A phenylalanine in a loop, next to a helical surface of mixed polar and greasy side chains, marks this site on a bacterial RadC-like JAB domain-containing protein. The binder is a helical minibinder of 89 residues.

Target: MPSLLGWRNDKIVRLDKFHPNLLNEATRIMNQSWETLVVFAPNFEIWNTKEGTKDEIHLSVKERHQLRDQYILHNHPIPGPFSPKDISICVTYGIARAYLIEPNGMLSVMERPTKGWPQQLMFLSEELLTDLYMLAMSGDLEGYDLQLERIAYEFKIEYWKVKIQ

Starting binder: NEFFNRMLLILANVLIQGGNYKLKREVKDLFEEVAEENDEDDDLVEFVMGDELLDSIKEIFEDSDDEELYKEVLEAIEYERDDYRRRQR

Modelled complex:
């Protein structure tokens, strides 16, 4: 059994409160060299899984529309936070919660606000996403993480991380 | 108007997924111009459902070599139009 305690930002988080389907799937795909998308109903029943390339998962227009109100999990084979593409699909299709697992065991979570995703994020984020890209290319991961936290705070998006390994 | 704004959001996402922020801005500018020139919901819906949107998209893509992205934009428009028609029944 993994530890009962995780770490989220500067807080201890109990891992036994996460649904076992989430933790099992995150562990399964964490170290893959390709991206996998797992789609959950809000009760964590898995109803779709898509395999992608090293940096992309293709969804048809119909598949994108099916994500409304669902939870998703995917991995980044090359460590990195939620991308502009990840954020865009959440906002556009009304995904209720997005999980991202990285090879170091970091699980990132982005939750839809009660009022819904702010549509302005699609357009204001163009400049902010450019800033994020420049920080990532420079290797300034602390700066990148701060910008994501600032964006989440500004738009009242619940954004948190926990290390599960 | 919810449908007008929905179409803009969908097209913005397609262009983000395709990595073309220049065309995303041009589409946003188009929708803002249409919204400034028309204050009635019926006129906004007519733009989104009619040939004017398709003609404007073709013009925006005129200098682009990305035929696959153009196809994806057109498919997204068709899907949203069909979805809108189904909701109106």
């Amino acid at each position: 059994m993994p530890s009962l305690l995780g770490w989220r930002n500067d807080k201890i988080v109990r891992l036994d409160k996460f649904h076992p389907n989430l933790l099992n799937e995150a562990t399964r795909i964490m170290n893959q060299s390709w991206e996998t998308l797992v789609v959950f109903a809000p009760n964590f029943e898995i109803w779709n899984t898509k395999e992608g390339t090293k940096d992309e998962i293709h969804l048809s227009v119909k598949e994108r529309h099916q994500l409304r109100d669902q939870y998703i999990l995917h991995n980044h084979p090359i460590p990195g936070p939620f991308s502009p593409k990840d954020i865009s699909i959440c906002v556009t299709y009304g995904i209720a919660r997005a999980y991202l697992i990285e090879p170091n065991g970091m699980l990132s979570v982005m939750e839809r606000p009660t009022k819904g995703w702010p549509q302005q994020l699609m357009f204001l984020s163009e400049e902010l996403l450019t800033d994020l890209y420049m920080l990532a290319m420079s290797g300034d991961l602390e700066g990148y993480d701060l910008q994501l936290e600032r964006i989440a705070y500004e738009f009242k998006i619940e954004y948190w991380k926990v290390k599960i390994q | 108007n919810e449908f007008f704004n929905r179409m803009l959001l969908i097209l913005a996402n397609v262009l983000i997924q395709g990595g073309n922020y220049k065309l995303k801005r041009e589409v946003k500018d188009l929708f803002e111009e249409v919204a400034e020139e028309n204050d009635e919901d019926d006129d906004l819906v007519e733009f989104v459902m009619g040939d004017e949107l398709l003609d404007s998209i073709k013009e925006i893509f005129e200098d682009s070599d990305d035929e696959e992205l153009y196809k994806e934009v057109l498919e997204a428009i068709e899907y949203e139009r069909d979805d809108y028609r189904r909701r109106q029944r």

Nothing here is measured: the structures are predicted, and each effect comes from comparing modelled interfaces.

At the start, the binder's first helix runs across the target's K85, S88, T92 and F123. Its second helix also reaches F123, and its fifth meets the target around H65. Every change below is in the binder.

## Design 1: L8P and K24D

With L8P and K24D, predicted affinity falls sharply. L8 had rested against the target's F123, and K24 had hydrogen-bonded to the backbone of its M122. The model cannot place the variant reliably. Proline probably disrupts the first helix, though the aspartate may share the blame.

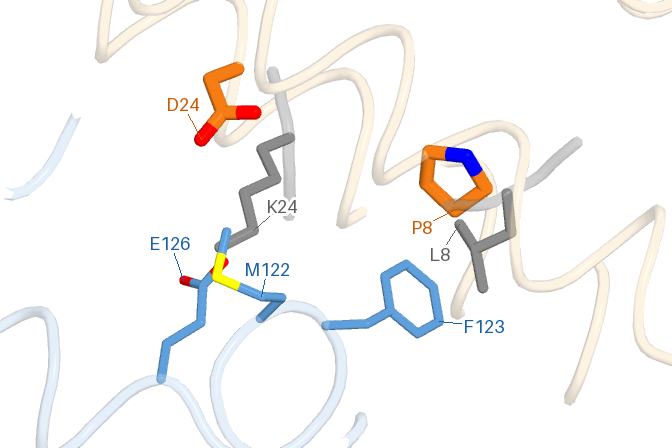
L8P and K24D near the target's M122, F123 and E126, with old side chains gray, new ones orange and target residues blue. Here and below, any dashes link polar atoms that lie close in one sampled model; the text follows the consensus of the predictions, so the two can differ.

## Design 2: Q17K, Y21L and E72N

Q17K, Y21L and E72N make binding much less likely, by the model, and leave the binder's position uncertain. Q17 had made backbone hydrogen bonds with the target's K85, Y21 had touched its E126, and E72 had only grazed its H58. A lysine beside K85 plausibly brings charge repulsion.

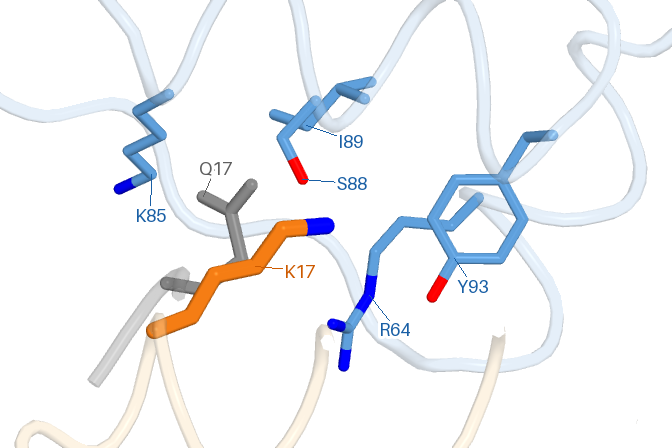
Q17K with the target's R64, K85, S88 and I89.

## Design 3: K24A and R87E

The modelled interaction gets stronger with K24A and R87E. Alanine gives up the hydrogen bond to the target's M122 and just brushes F123, while the binder's Y21 gains contact with the target's P84. Position 87 has no lasting contact either way. A smaller residue at 24 may let the second helix settle, but the changes are not separated. Both are carried forward.

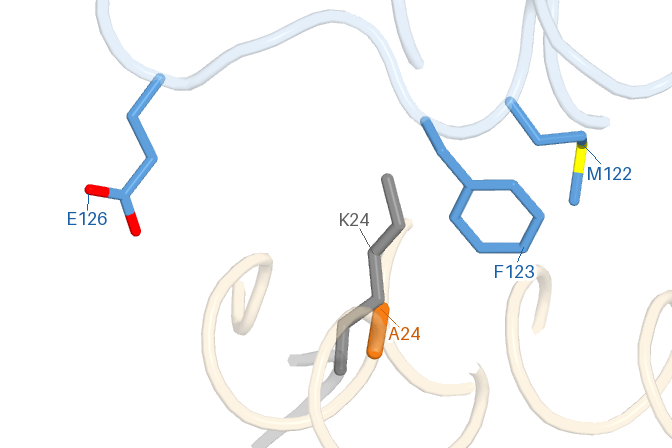
K24A beside the target's M122, F123 and E126.

## Design 4: I10M, A12R and Y21S

I10M, A12R and Y21S are expected to hurt badly compared with design 3, and no reliable complex emerges. I10 had lain against the target's Y93, A12 against F123, and Y21 against P84 and L129. Arginine may be too large for the alanine's space, and serine cannot cover what a ring did.

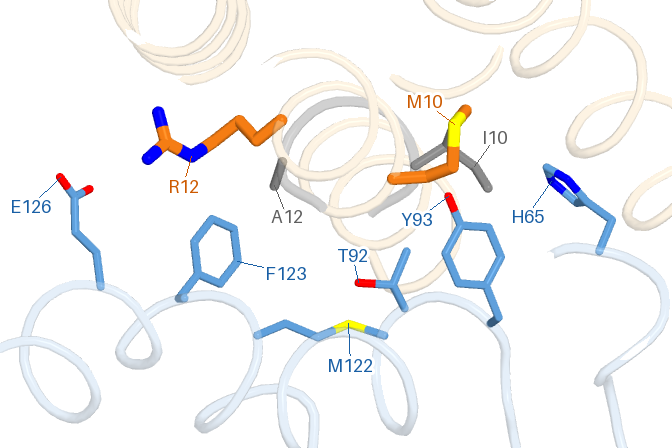
I10M and A12R with the target's T92, Y93 and F123.

## Design 5: Q17K and Y21M

Pairing Q17K with Y21M sends predicted affinity far down. The old residues held the target's K85, P84 and L129; the new ones cannot be placed with confidence. Repulsion from K85 again fits, but as in design 2, the tyrosine is lost at the same time.

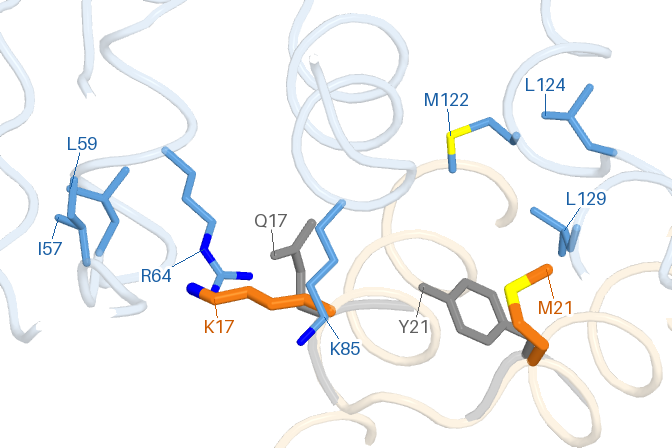
Q17K and Y21M, laid onto the earlier design's pose, near the target's R64, K85 and L129.

## Design 6: I10V and S64D

With I10V and S64D, the binder is more likely to bind, by the model. Valine keeps the isoleucine's contact with the target's Y93 using one carbon fewer, and binder position 64 lies in a loop outside the interface. The contacts do not explain the gain. This becomes the best design so far.

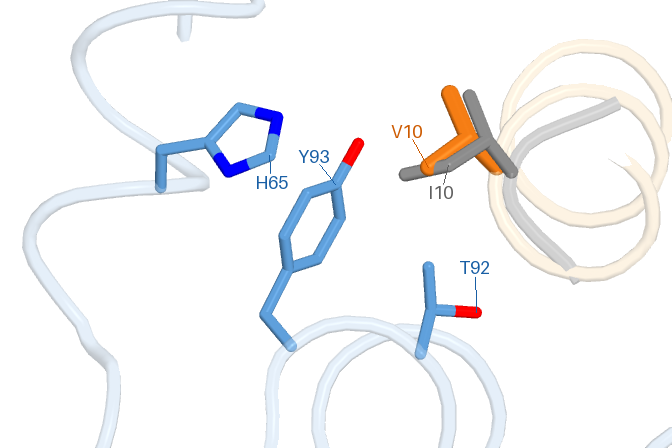
I10V near the target's H65, T92 and Y93.

## Design 7: L9N, Y21F and K28L

L9N, Y21F and K28L greatly weaken the modelled interaction, leaving no dependable placement. L9 had nestled among the target's T92, Q119 and M122, while Y21 met P84 and K28 lay along F123. A polar asparagine seems ill suited to replace that leucine, though the other changes could also matter.

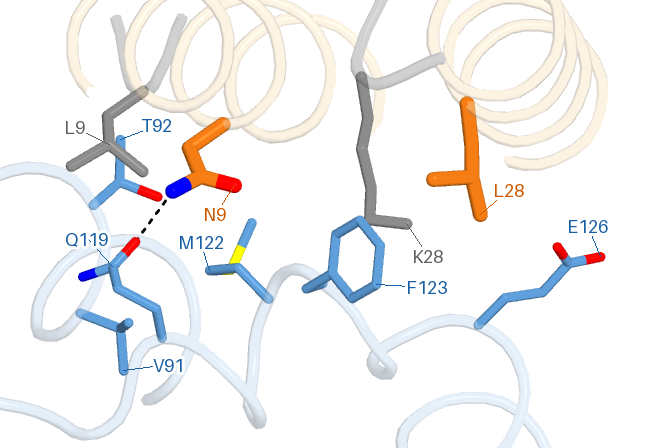
L9N and K28L with the target's T92, Q119, M122 and F123.

## Design 8: L8I, N13Q and I16L

Predicted affinity drops steeply with L8I, N13Q and I16L, and the binding mode becomes uncertain. L8 had only skimmed the target's F123, but N13 had hydrogen-bonded to its R64 and S88, and I16 had fitted against K85, S88 and M122. All three swaps are conservative, which suggests that exact shape matters along this helix.

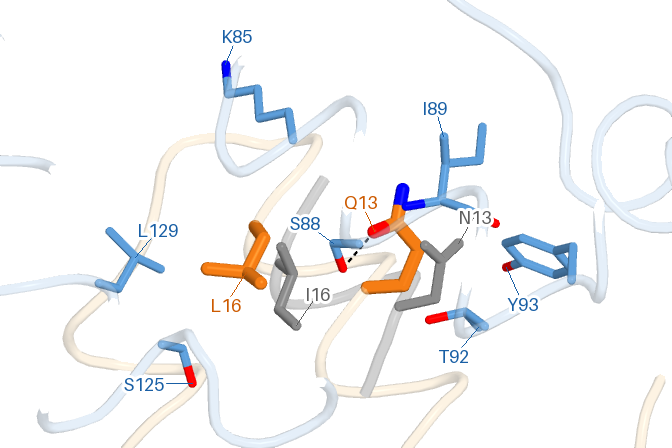
N13Q and I16L facing the target's K85, S88, I89 and T92.

## Design 9: N13L, R25V and K28A

For N13L, R25V and K28A, the model finds binding far less likely and settles on no clear arrangement. Leucine cannot make the asparagine's side-chain hydrogen bonds to the target's R64 and S88. The shorter residues at 25 and 28 presumably lose reach toward its E126 and F123.

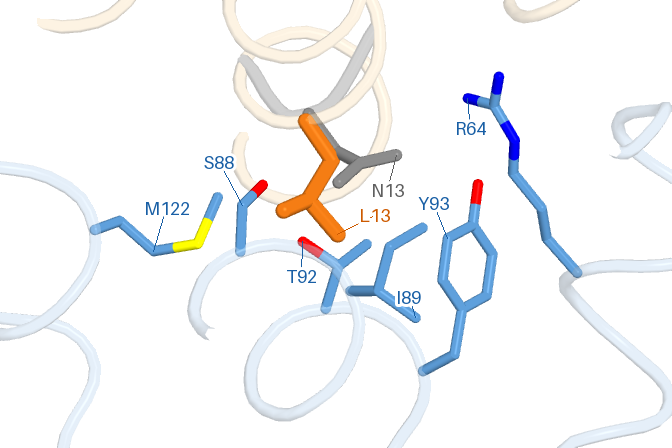
N13L, laid onto the earlier design's pose, near the target's R64, S88 and T92.

## Design 10: R25I and K28P

R25I and K28P come at a large predicted cost. The new residues still touch the target's E126 and F123, respectively, but the first helix's contacts shift: L8 and L9 gain F123, while A12 loses it and V10 loses Y93. Proline may distort the second helix, and isoleucine lacks a charge to complement E126.

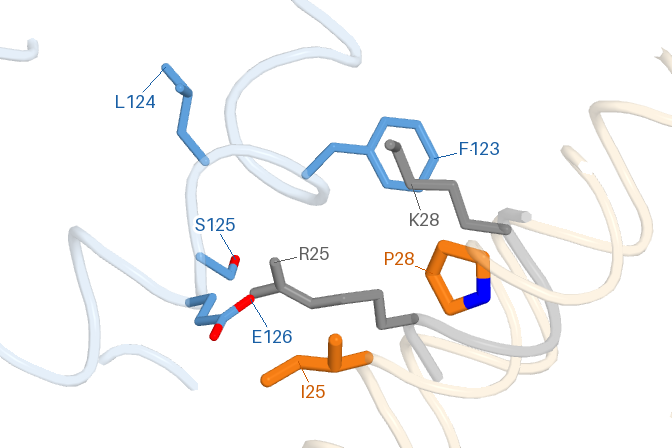
R25I and K28P along the target's F123, L124, S125 and E126.

## Design 11: A76R and E80N

The modelled interaction is much weaker after A76R and E80N, with no trustworthy placement. In the fifth helix, A76 had sat just within reach of the target's V61, and E80 had hydrogen-bonded to its H65. Arginine may crowd that spot, and asparagine is shorter than glutamate and uncharged.

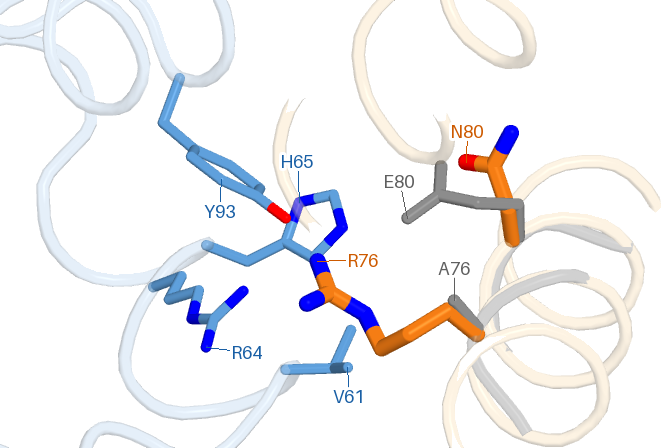
A76R and E80N, laid onto the earlier design's pose, near the target's V61, R64 and H65.

## Design 12: N13D and A24L

N13D with A24L is expected to hurt a great deal. Aspartate keeps the hydrogen bond to the target's S88 and adds one to the backbone of I89, but loses R64. Leucine at 24 makes no lasting contact. The binder's V10 and K28 also let go of the target's Y93 and F123, so the whole fit appears to shift.

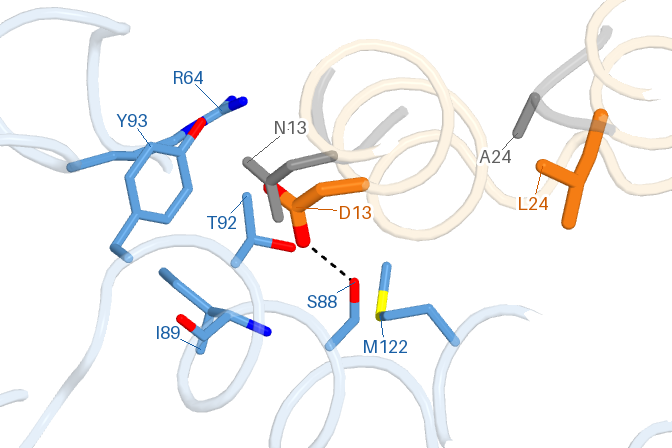
N13D and A24L with the target's R64, S88, I89 and M122.

## Design 13: L9A and N13W

L9A and N13W bring a large fall in predicted affinity, and the model cannot locate the binder securely. Alanine probably leaves a gap against the target's T92, Q119 and M122. Tryptophan puts a bulky ring where a small amide bonded to its R64 and S88.

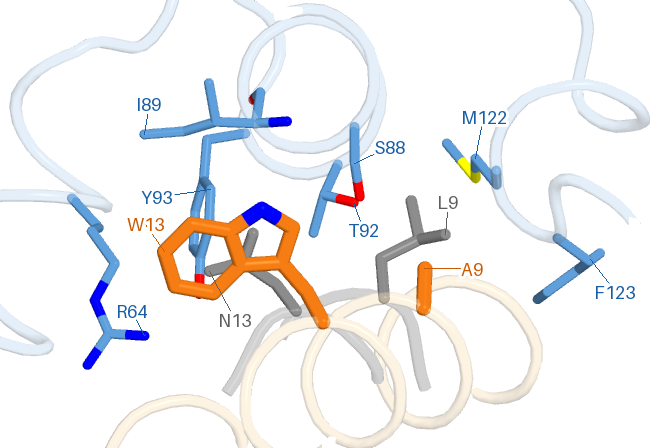
L9A and N13W near the target's S88, T92 and M122.

## Design 14: N13Q and E80D

By the model, N13Q and E80D make binding far less likely. Aspartate still hydrogen-bonds to the target's H65. Glutamine keeps R64 but loses the hydrogen bond to S88, instead lying against S88, I89, T92 and Y93. The binder's V10 loses Y93, and its Q17 loses a bond to the K85 backbone. The longer amide may displace its neighbours, although E80D cannot be cleared.

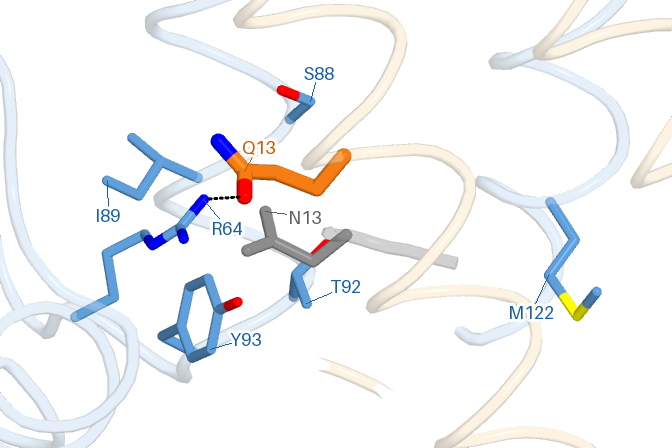
N13Q among the target's R64, S88, I89, T92 and Y93.

## Design 15: L11I, E68A and D83L

Predicted affinity rises with L11I, E68A and D83L. None of the old residues had a lasting target contact. Now L83 lightly touches the target's H65, and the binder's L8 sits more firmly against F123. The gain may reflect a better-seated binder, but it cannot be assigned to one change. All three are kept.

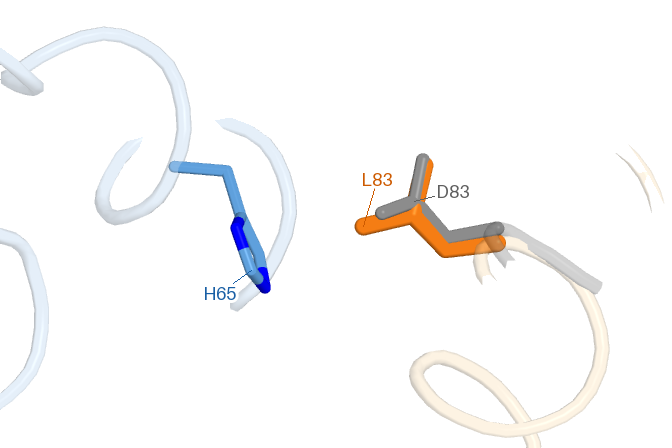
D83L beside the target's H65.

## Design 16: L9I, Q17L and R25L

Against design 15, L9I, Q17L and R25L weaken the modelled interaction considerably. Isoleucine keeps the leucine's neighbours and adds the target's F123, but the backbone hydrogen bond to T92 disappears. L17 touches the target's R64 and K85 without the glutamine's hydrogen bonds, and L25 loses the arginine's bond to the L124 backbone. Greasy contact apparently does not make up for these polar links.

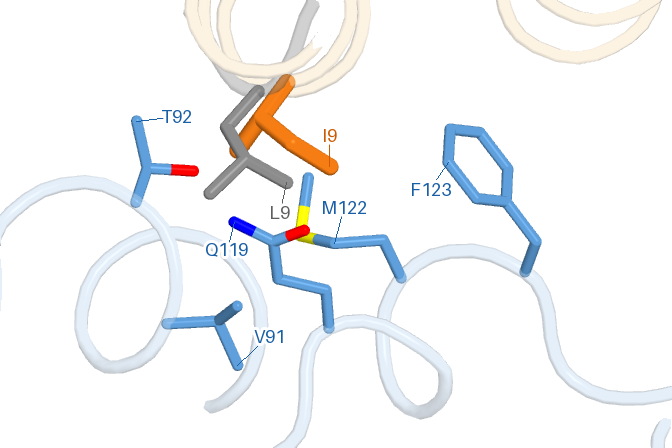
L9I with the target's T92, Q119, M122 and F123.

## What this target wants

The best overall is design 15, carrying I10V, L11I, K24A, S64D, E68A, D83L and R87E. Its interface is confidently modelled, and its predicted affinity is far above the start's.

Final binder: NEFFNRMLLVIANVLIQGGNYKLAREVKDLFEEVAEENDEDDDLVEFVMGDELLDSIKEIFEDDDDEALYKEVLEAIEYERDLYRREQR

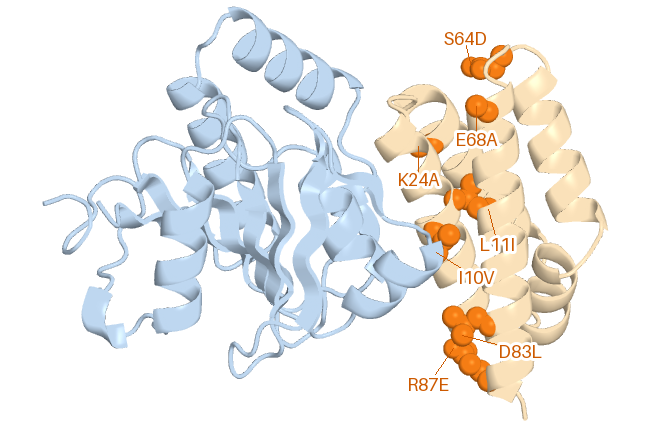
The final complex, with the target pale blue, the binder pale orange and side chains that differ from the start as orange spheres.

The predictions favor a first helix with closely fitted nonpolar side chains: L8 and A12 at the target's F123, L9 among T92, Q119 and M122, V10 at Y93, and I16 against K85, S88 and M122. Between them, they favor neutral amides, with N13 bonding to the target's S88 and Q17 to the backbone of K85.

In the second helix, they favor tyrosine at 21 against the target's P84 and L129, a small residue at 24, and long basic side chains at 25 and 28 reaching its L124 backbone and F123. In the fifth, Y79 covers the target's V61, K62 and H65, while E80 bonds to H65.

The things to avoid appear to be proline in these helices, bulk at binder positions 12, 13 and 76, positive charge at 17, and greasy replacements for hydrogen-bonding residues. Changes always came in groups, so these preferences are inferences. Still, every design altering L9, N13, Q17, Y21, R25, K28 or E80 fares much worse in the model, while the predicted gains come with changes at the edge of the interface or beyond it.